# Side-chain changes in a minibinder against a STAS/SEC14 protein

The target is a STAS/SEC14 domain-containing protein from Alphaproteobacteria, possibly a single domain of it. The site is a largely hydrophobic surface of helices and adjoining loops, bordered by polar and charged residues.

Target sequence: MIEILPAPDHVVAMRLAGVLSEADYGRAIAETEAKLQRHDRVGAYVDMTDFDDMTAEAAARYASFSREKMGQAGRFPRKAVITDKQWLRVLIDAIDPLVPEVEARAFTSSERDEAMAWASEVASA

Starting minibinder, 63 residues: SLPALAAELQRILEAFKVKFDAGLAEDREAAGDKITDEERRRSRELAYFIVENTLELILEMNQ

All structures and binding outcomes here come from computation, not experiment. Each variant is built on the running best and compared with it. Changes are always in the binder, and target residues are labelled as such.

## Both helices and the connecting loop

F20P/N53M replaces F20, which lies against target W87, and N53, which touches target A63 and hydrogen-bonds to target S66. Predicted affinity falls sharply from the start. The binder cannot be placed with confidence. Proline probably disrupts helix 1, though the two effects cannot be separated.

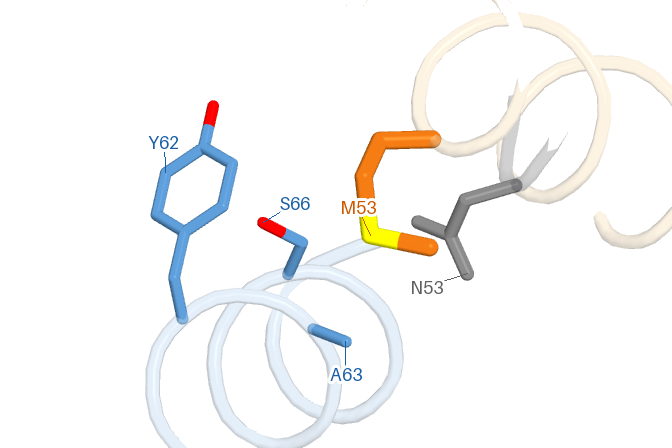
N53M near target Y62, A63 and S66, with the old side chain gray, the new one orange and target residues blue. The close-ups each come from a single predicted structure, whose polar contacts are dashed; the description keeps to bonds found in a majority of the models.

D33G/Y48I alters a loop residue and a helix 2 residue, neither in steady contact with the target. The pair comes out ahead in the prediction and becomes the running best. Neither new residue engages the target, although N53 now meets target Y62. The benefit may be indirect, through the binder's own conformation, and cannot be assigned to either change.

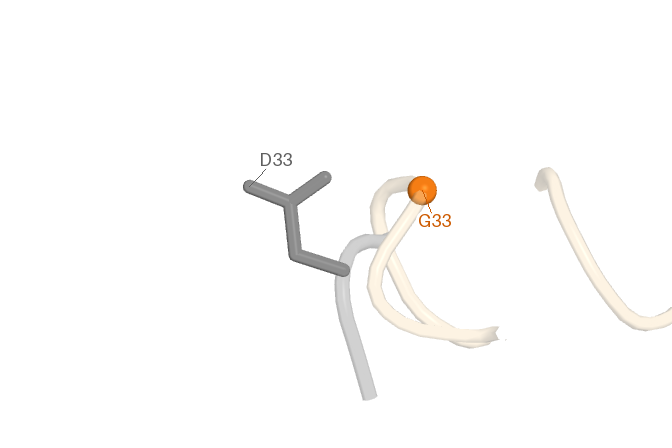
D33G in the binder's loop, with no target residue close enough to draw.

## Along the target's helices

L57N puts an amide in place of a leucine resting on target S66, R67 and M70. Predicted affinity holds about level, so leucine stays. The asparagine hydrogen-bonds to target S66 and R67 and still touches target M70, suggesting that this edge can trade hydrophobic contact for polar bonds.

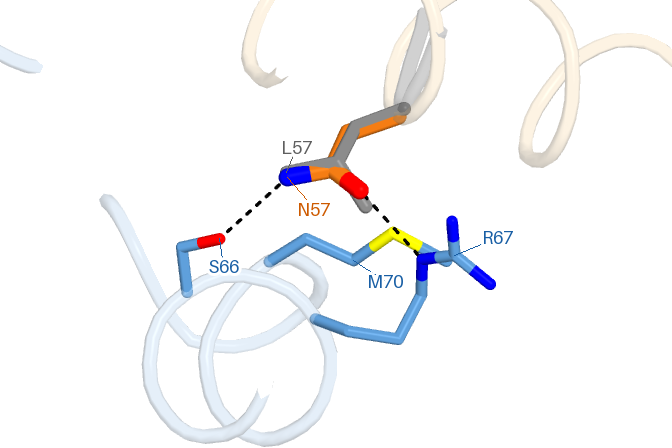
L57N beside target S66, R67 and M70.

F49M swaps the ring lying against target A59 and Y62 for a flexible chain. The modelled interface is essentially unchanged, and F49 is kept. Methionine reaches the same partners, so aromaticity seems dispensable here.

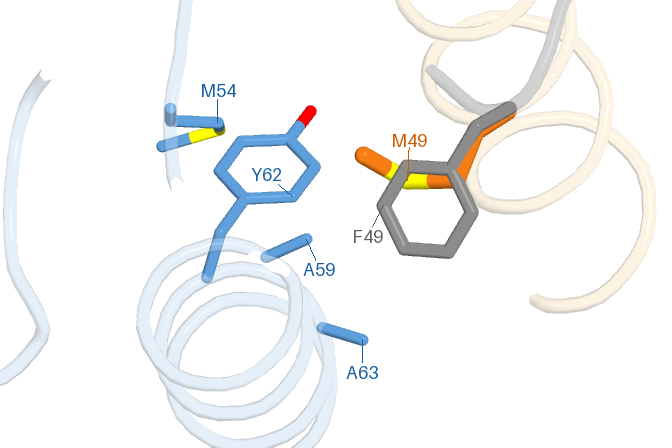
F49M with target M54, A59, Y62 and A63.

F16W enlarges the helix 1 ring that covers target V90, L91 and A94. This is predicted to impair binding. Tryptophan hydrogen-bonds to the backbone of target V90 but loses target L91, while I12 parts from target L98. The larger ring probably shifts the packing at a cost that the new bond does not repay.

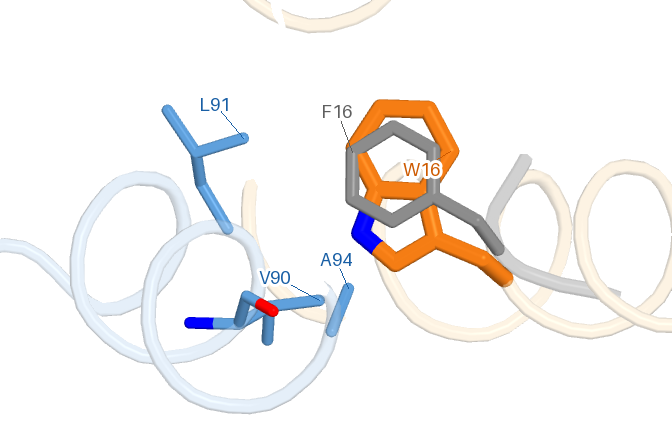
F16W against target V90, L91 and A94.

E26K reverses the charge of a residue leaning on target Q86. Predicted affinity rises, and the change joins the running best. Lysine only grazes that glutamine in this model, so direct contacts do not explain the gain. Longer-range electrostatics are one possibility.

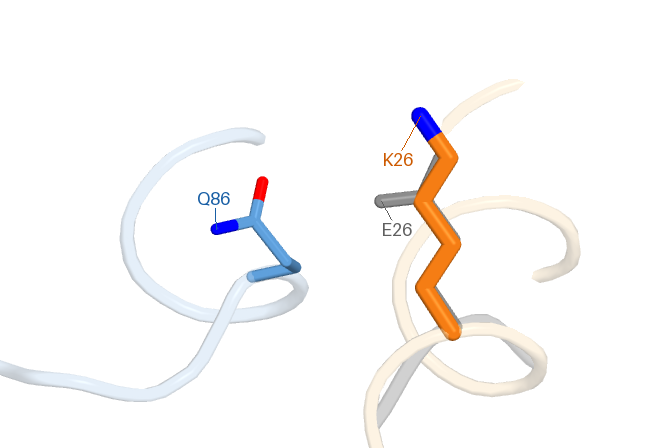
E26K next to target Q86.

## The hydrophobic face of helix 2

I50G removes a side chain nestled among target Y62, L91 and I95. The modelled interface deteriorates. Glycine scarcely reaches target I95, and T54 loses its contact with that residue. N53 and E56 form new polar links to target R67, apparently too little to offset the lost packing and glycine's low helix propensity.

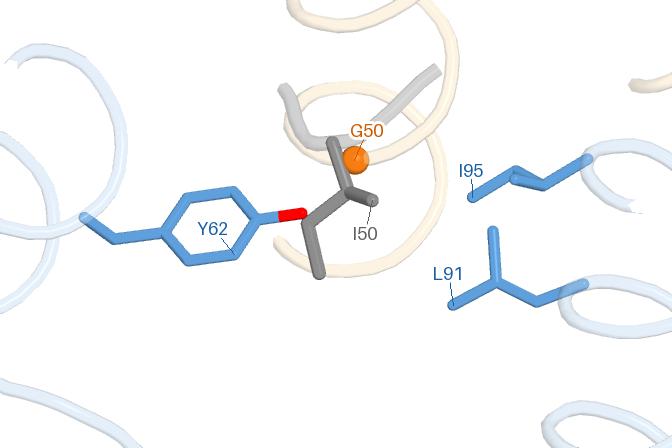
I50G among target Y62, L91 and I95.

F49W puts a larger ring where phenylalanine meets target A59 and Y62. The result is a large predicted loss. Tryptophan keeps both partners and adds target A63, but I50 separates from target I95. Since methionine is tolerated, rigid bulk that disturbs neighbouring packing is the likely problem.

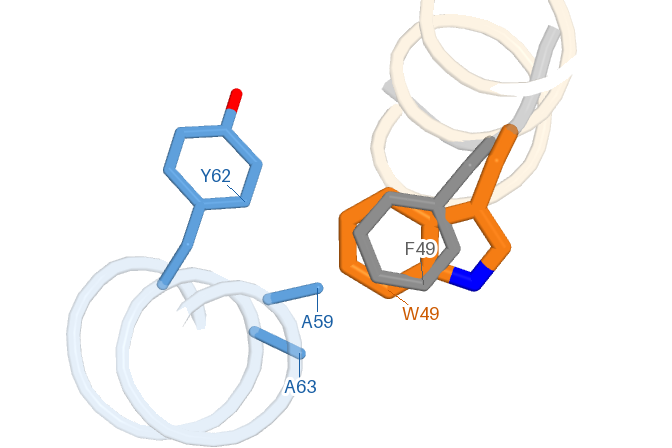
F49W with target A59, Y62 and A63.

L55R introduces a charge where leucine touches target L98. It comes out behind in the prediction. Arginine finds no steady partner, and although A47 picks up target L91, that presumably fails to replace the leucine's hydrophobic contact.

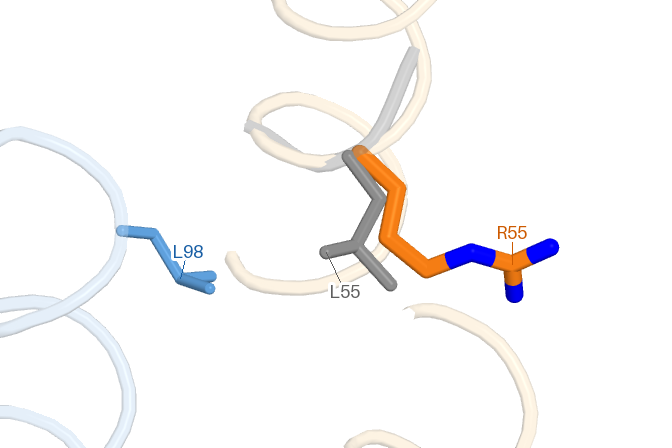
L55R near target L98.

## Around the target's loops

D27A removes a carboxylate that sits against target K85 and Q86 and hydrogen-bonds to the backbone of target Q86 and W87. Predicted affinity falls steeply. No reliable bound arrangement emerges. Aspartate likely caps the exposed backbone NH groups at the start of that target helix, which a methyl group cannot do.

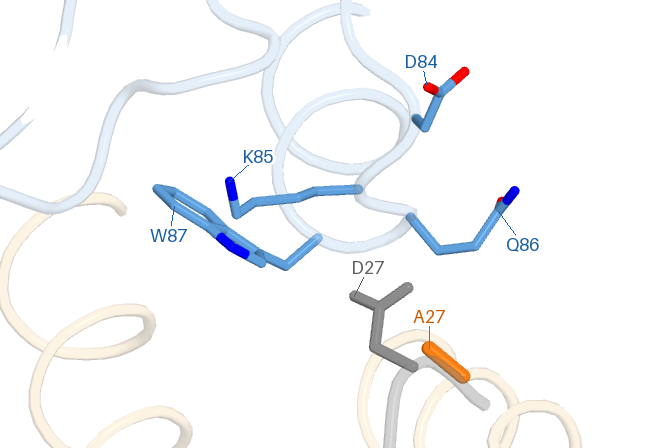
D27A beside target D84, K85, Q86 and W87.

D27E/L46A lengthens that same backbone-bonding aspartate and trims the leucine resting on target F51 and M54. The variant comes out far behind in the prediction. Its position on the target is uncertain. Glutamate may overshoot the backbone and alanine may leave a gap, but neither change is tested alone.

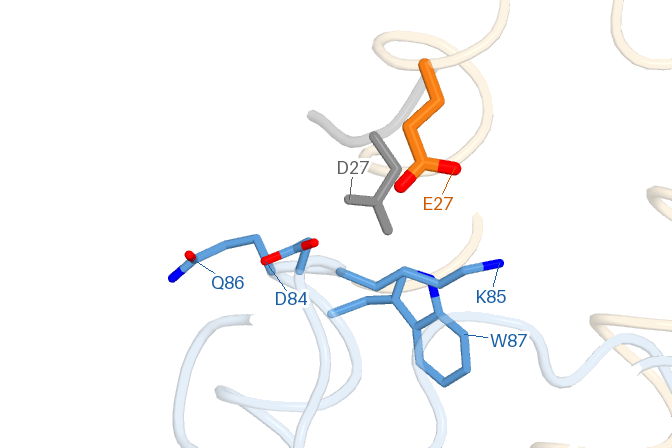
D27E with target D84, K85, Q86 and W87.

L46Q changes only the leucine on target F51 and M54, making it polar at a similar size. The modelled interface deteriorates markedly. Glutamine keeps target F51 and hydrogen-bonds to target D53 and the backbone of target D52, but loses target M54. This spot seems to need hydrophobic contact, as a buried amide gives up bonds to water to make its new ones.

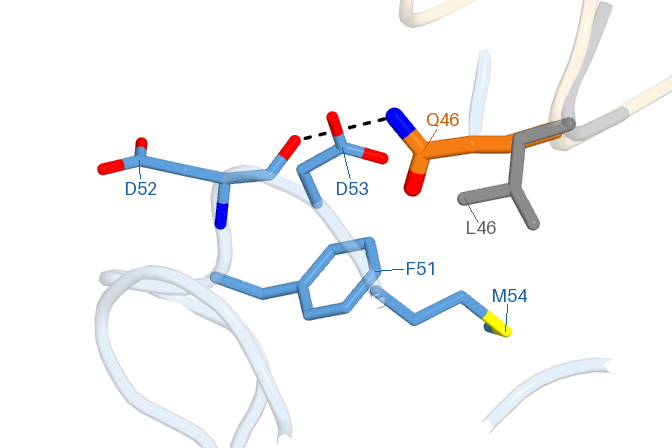
L46Q among target F51, D52, D53 and M54.

## The central patch and its rim

S43N/I50G enlarges the serine beside target W87 and removes the isoleucine contacting target Y62, L91 and I95. Together they are predicted to impair binding severely. Asparagine still meets the target tryptophan, while glycine again gives up nearly all the packing. The loss exceeds that of I50G alone, suggesting that asparagine adds a cost, at least in this combination.

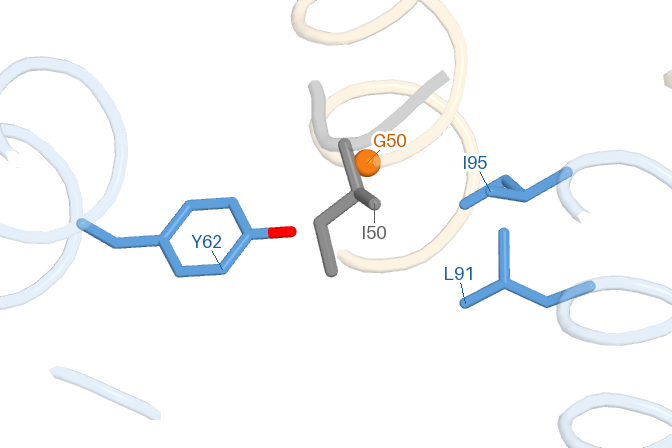
I50G, from the paired change, with target Y62, L91 and I95.

F16H/E60L replaces the ring on target V90, L91 and A94, along with the glutamate salt-bridged to target R67. A large predicted loss follows. The model settles on no trustworthy placement. Histidine may be too polar for that patch, but removing the salt bridge could also contribute.

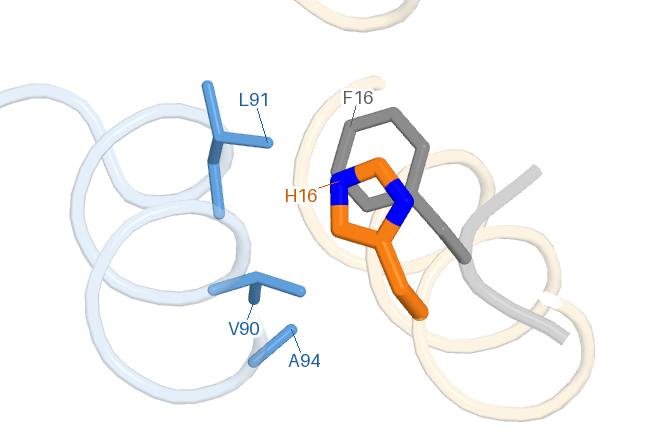
F16H facing target V90, L91 and A94.

I50M offers an unbranched hydrophobic chain where isoleucine meets target Y62, L91 and I95. The prediction is about even, and isoleucine remains. Methionine holds target Y62 and L91, but both it and T54 lack contact with target I95, while N53 and E56 engage target R67. Those polar links also appear with I50G, so filling the space is probably what lets methionine fare better than glycine.

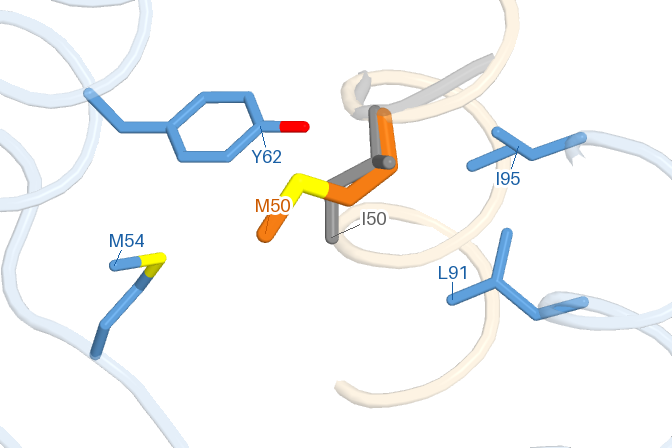
I50M with target M54, Y62, L91 and I95.

E56D shortens an acidic side chain that only brushes target R67. Predicted affinity hardly moves, and the change is not kept. Aspartate is similarly peripheral, which may explain the tolerance. N53 gains a hydrogen bond to target R67 without evident benefit.

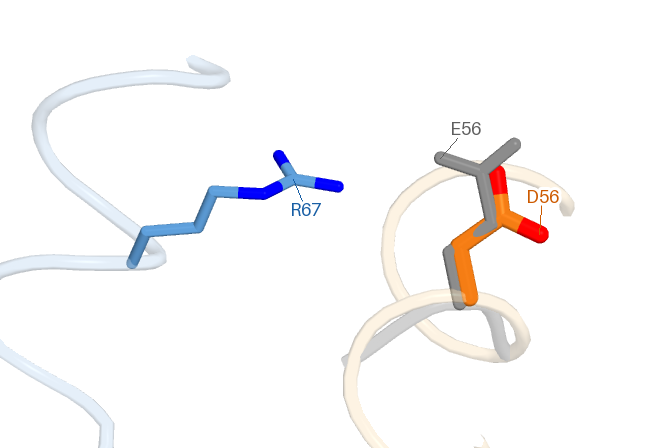
E56D near target R67.

F20L exchanges the ring against target W87 for a smaller aliphatic side chain. The modelled interface improves, making this the running best. Leucine keeps the tryptophan contact, and R42 gains packing against target D53. Its smaller size or higher helix propensity may help the binder seat.

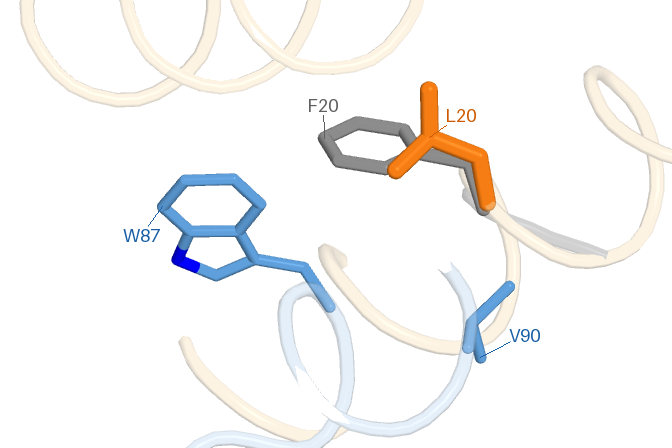
F20L beside target W87 and V90.

E60K reverses the charge of the glutamate paired with target R67. There is no appreciable predicted gain or loss, so E60 stays. Lysine puts a positive charge near the target arginine, and the tolerance suggests that this salt bridge, probably exposed to solvent, contributes little.

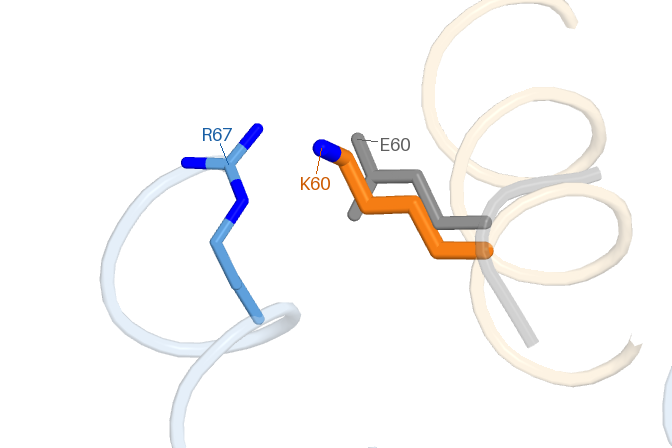
E60K next to target R67.

## The interface as a whole

The best design overall carries F20L/E26K/D33G/Y48I and comes out far ahead of the start in the prediction. Its interface is modelled with confidence, and in this structure K26 does rest against target Q86.

Final sequence: SLPALAAELQRILEAFKVKLDAGLAKDREAAGGKITDEERRRSRELAIFIVENTLELILEMNQ

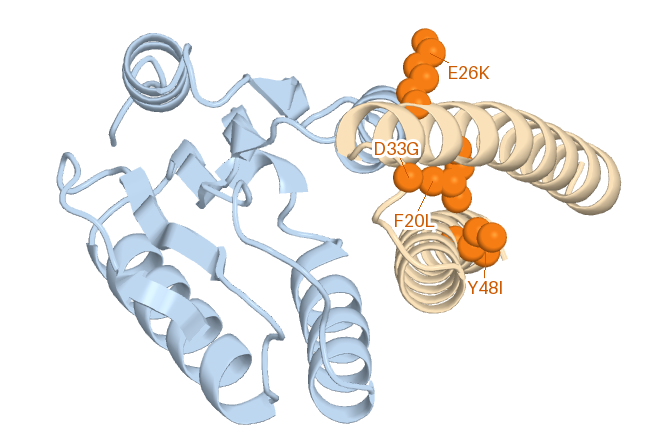
The final complex, with the target pale blue, the binder pale orange and side chains that differ from the start as orange spheres.

The predictions favor a hydrophobic face of well-matched sizes: F16 on target V90, L91 and A94, L20 on target W87, L46 on target F51 and M54, I50 among target Y62, L91 and I95, and L55 on target L98. Methionine serves about as well as F49 or I50. The clearest polar requirement is D27, bonding to the backbone of target Q86 and W87. Lysine at 26 and the G33/I48 pair are also favored, for less evident reasons, while positions 56, 57 and 60 near target R67 leave room for variation.

The same predictions argue against tryptophan at 16 or 49, glycine at 50, polar or charged replacements at 46 or 55, and losing the aspartate at 27. On this target, extra modelled hydrogen bonds do not appear to make up for lost central packing.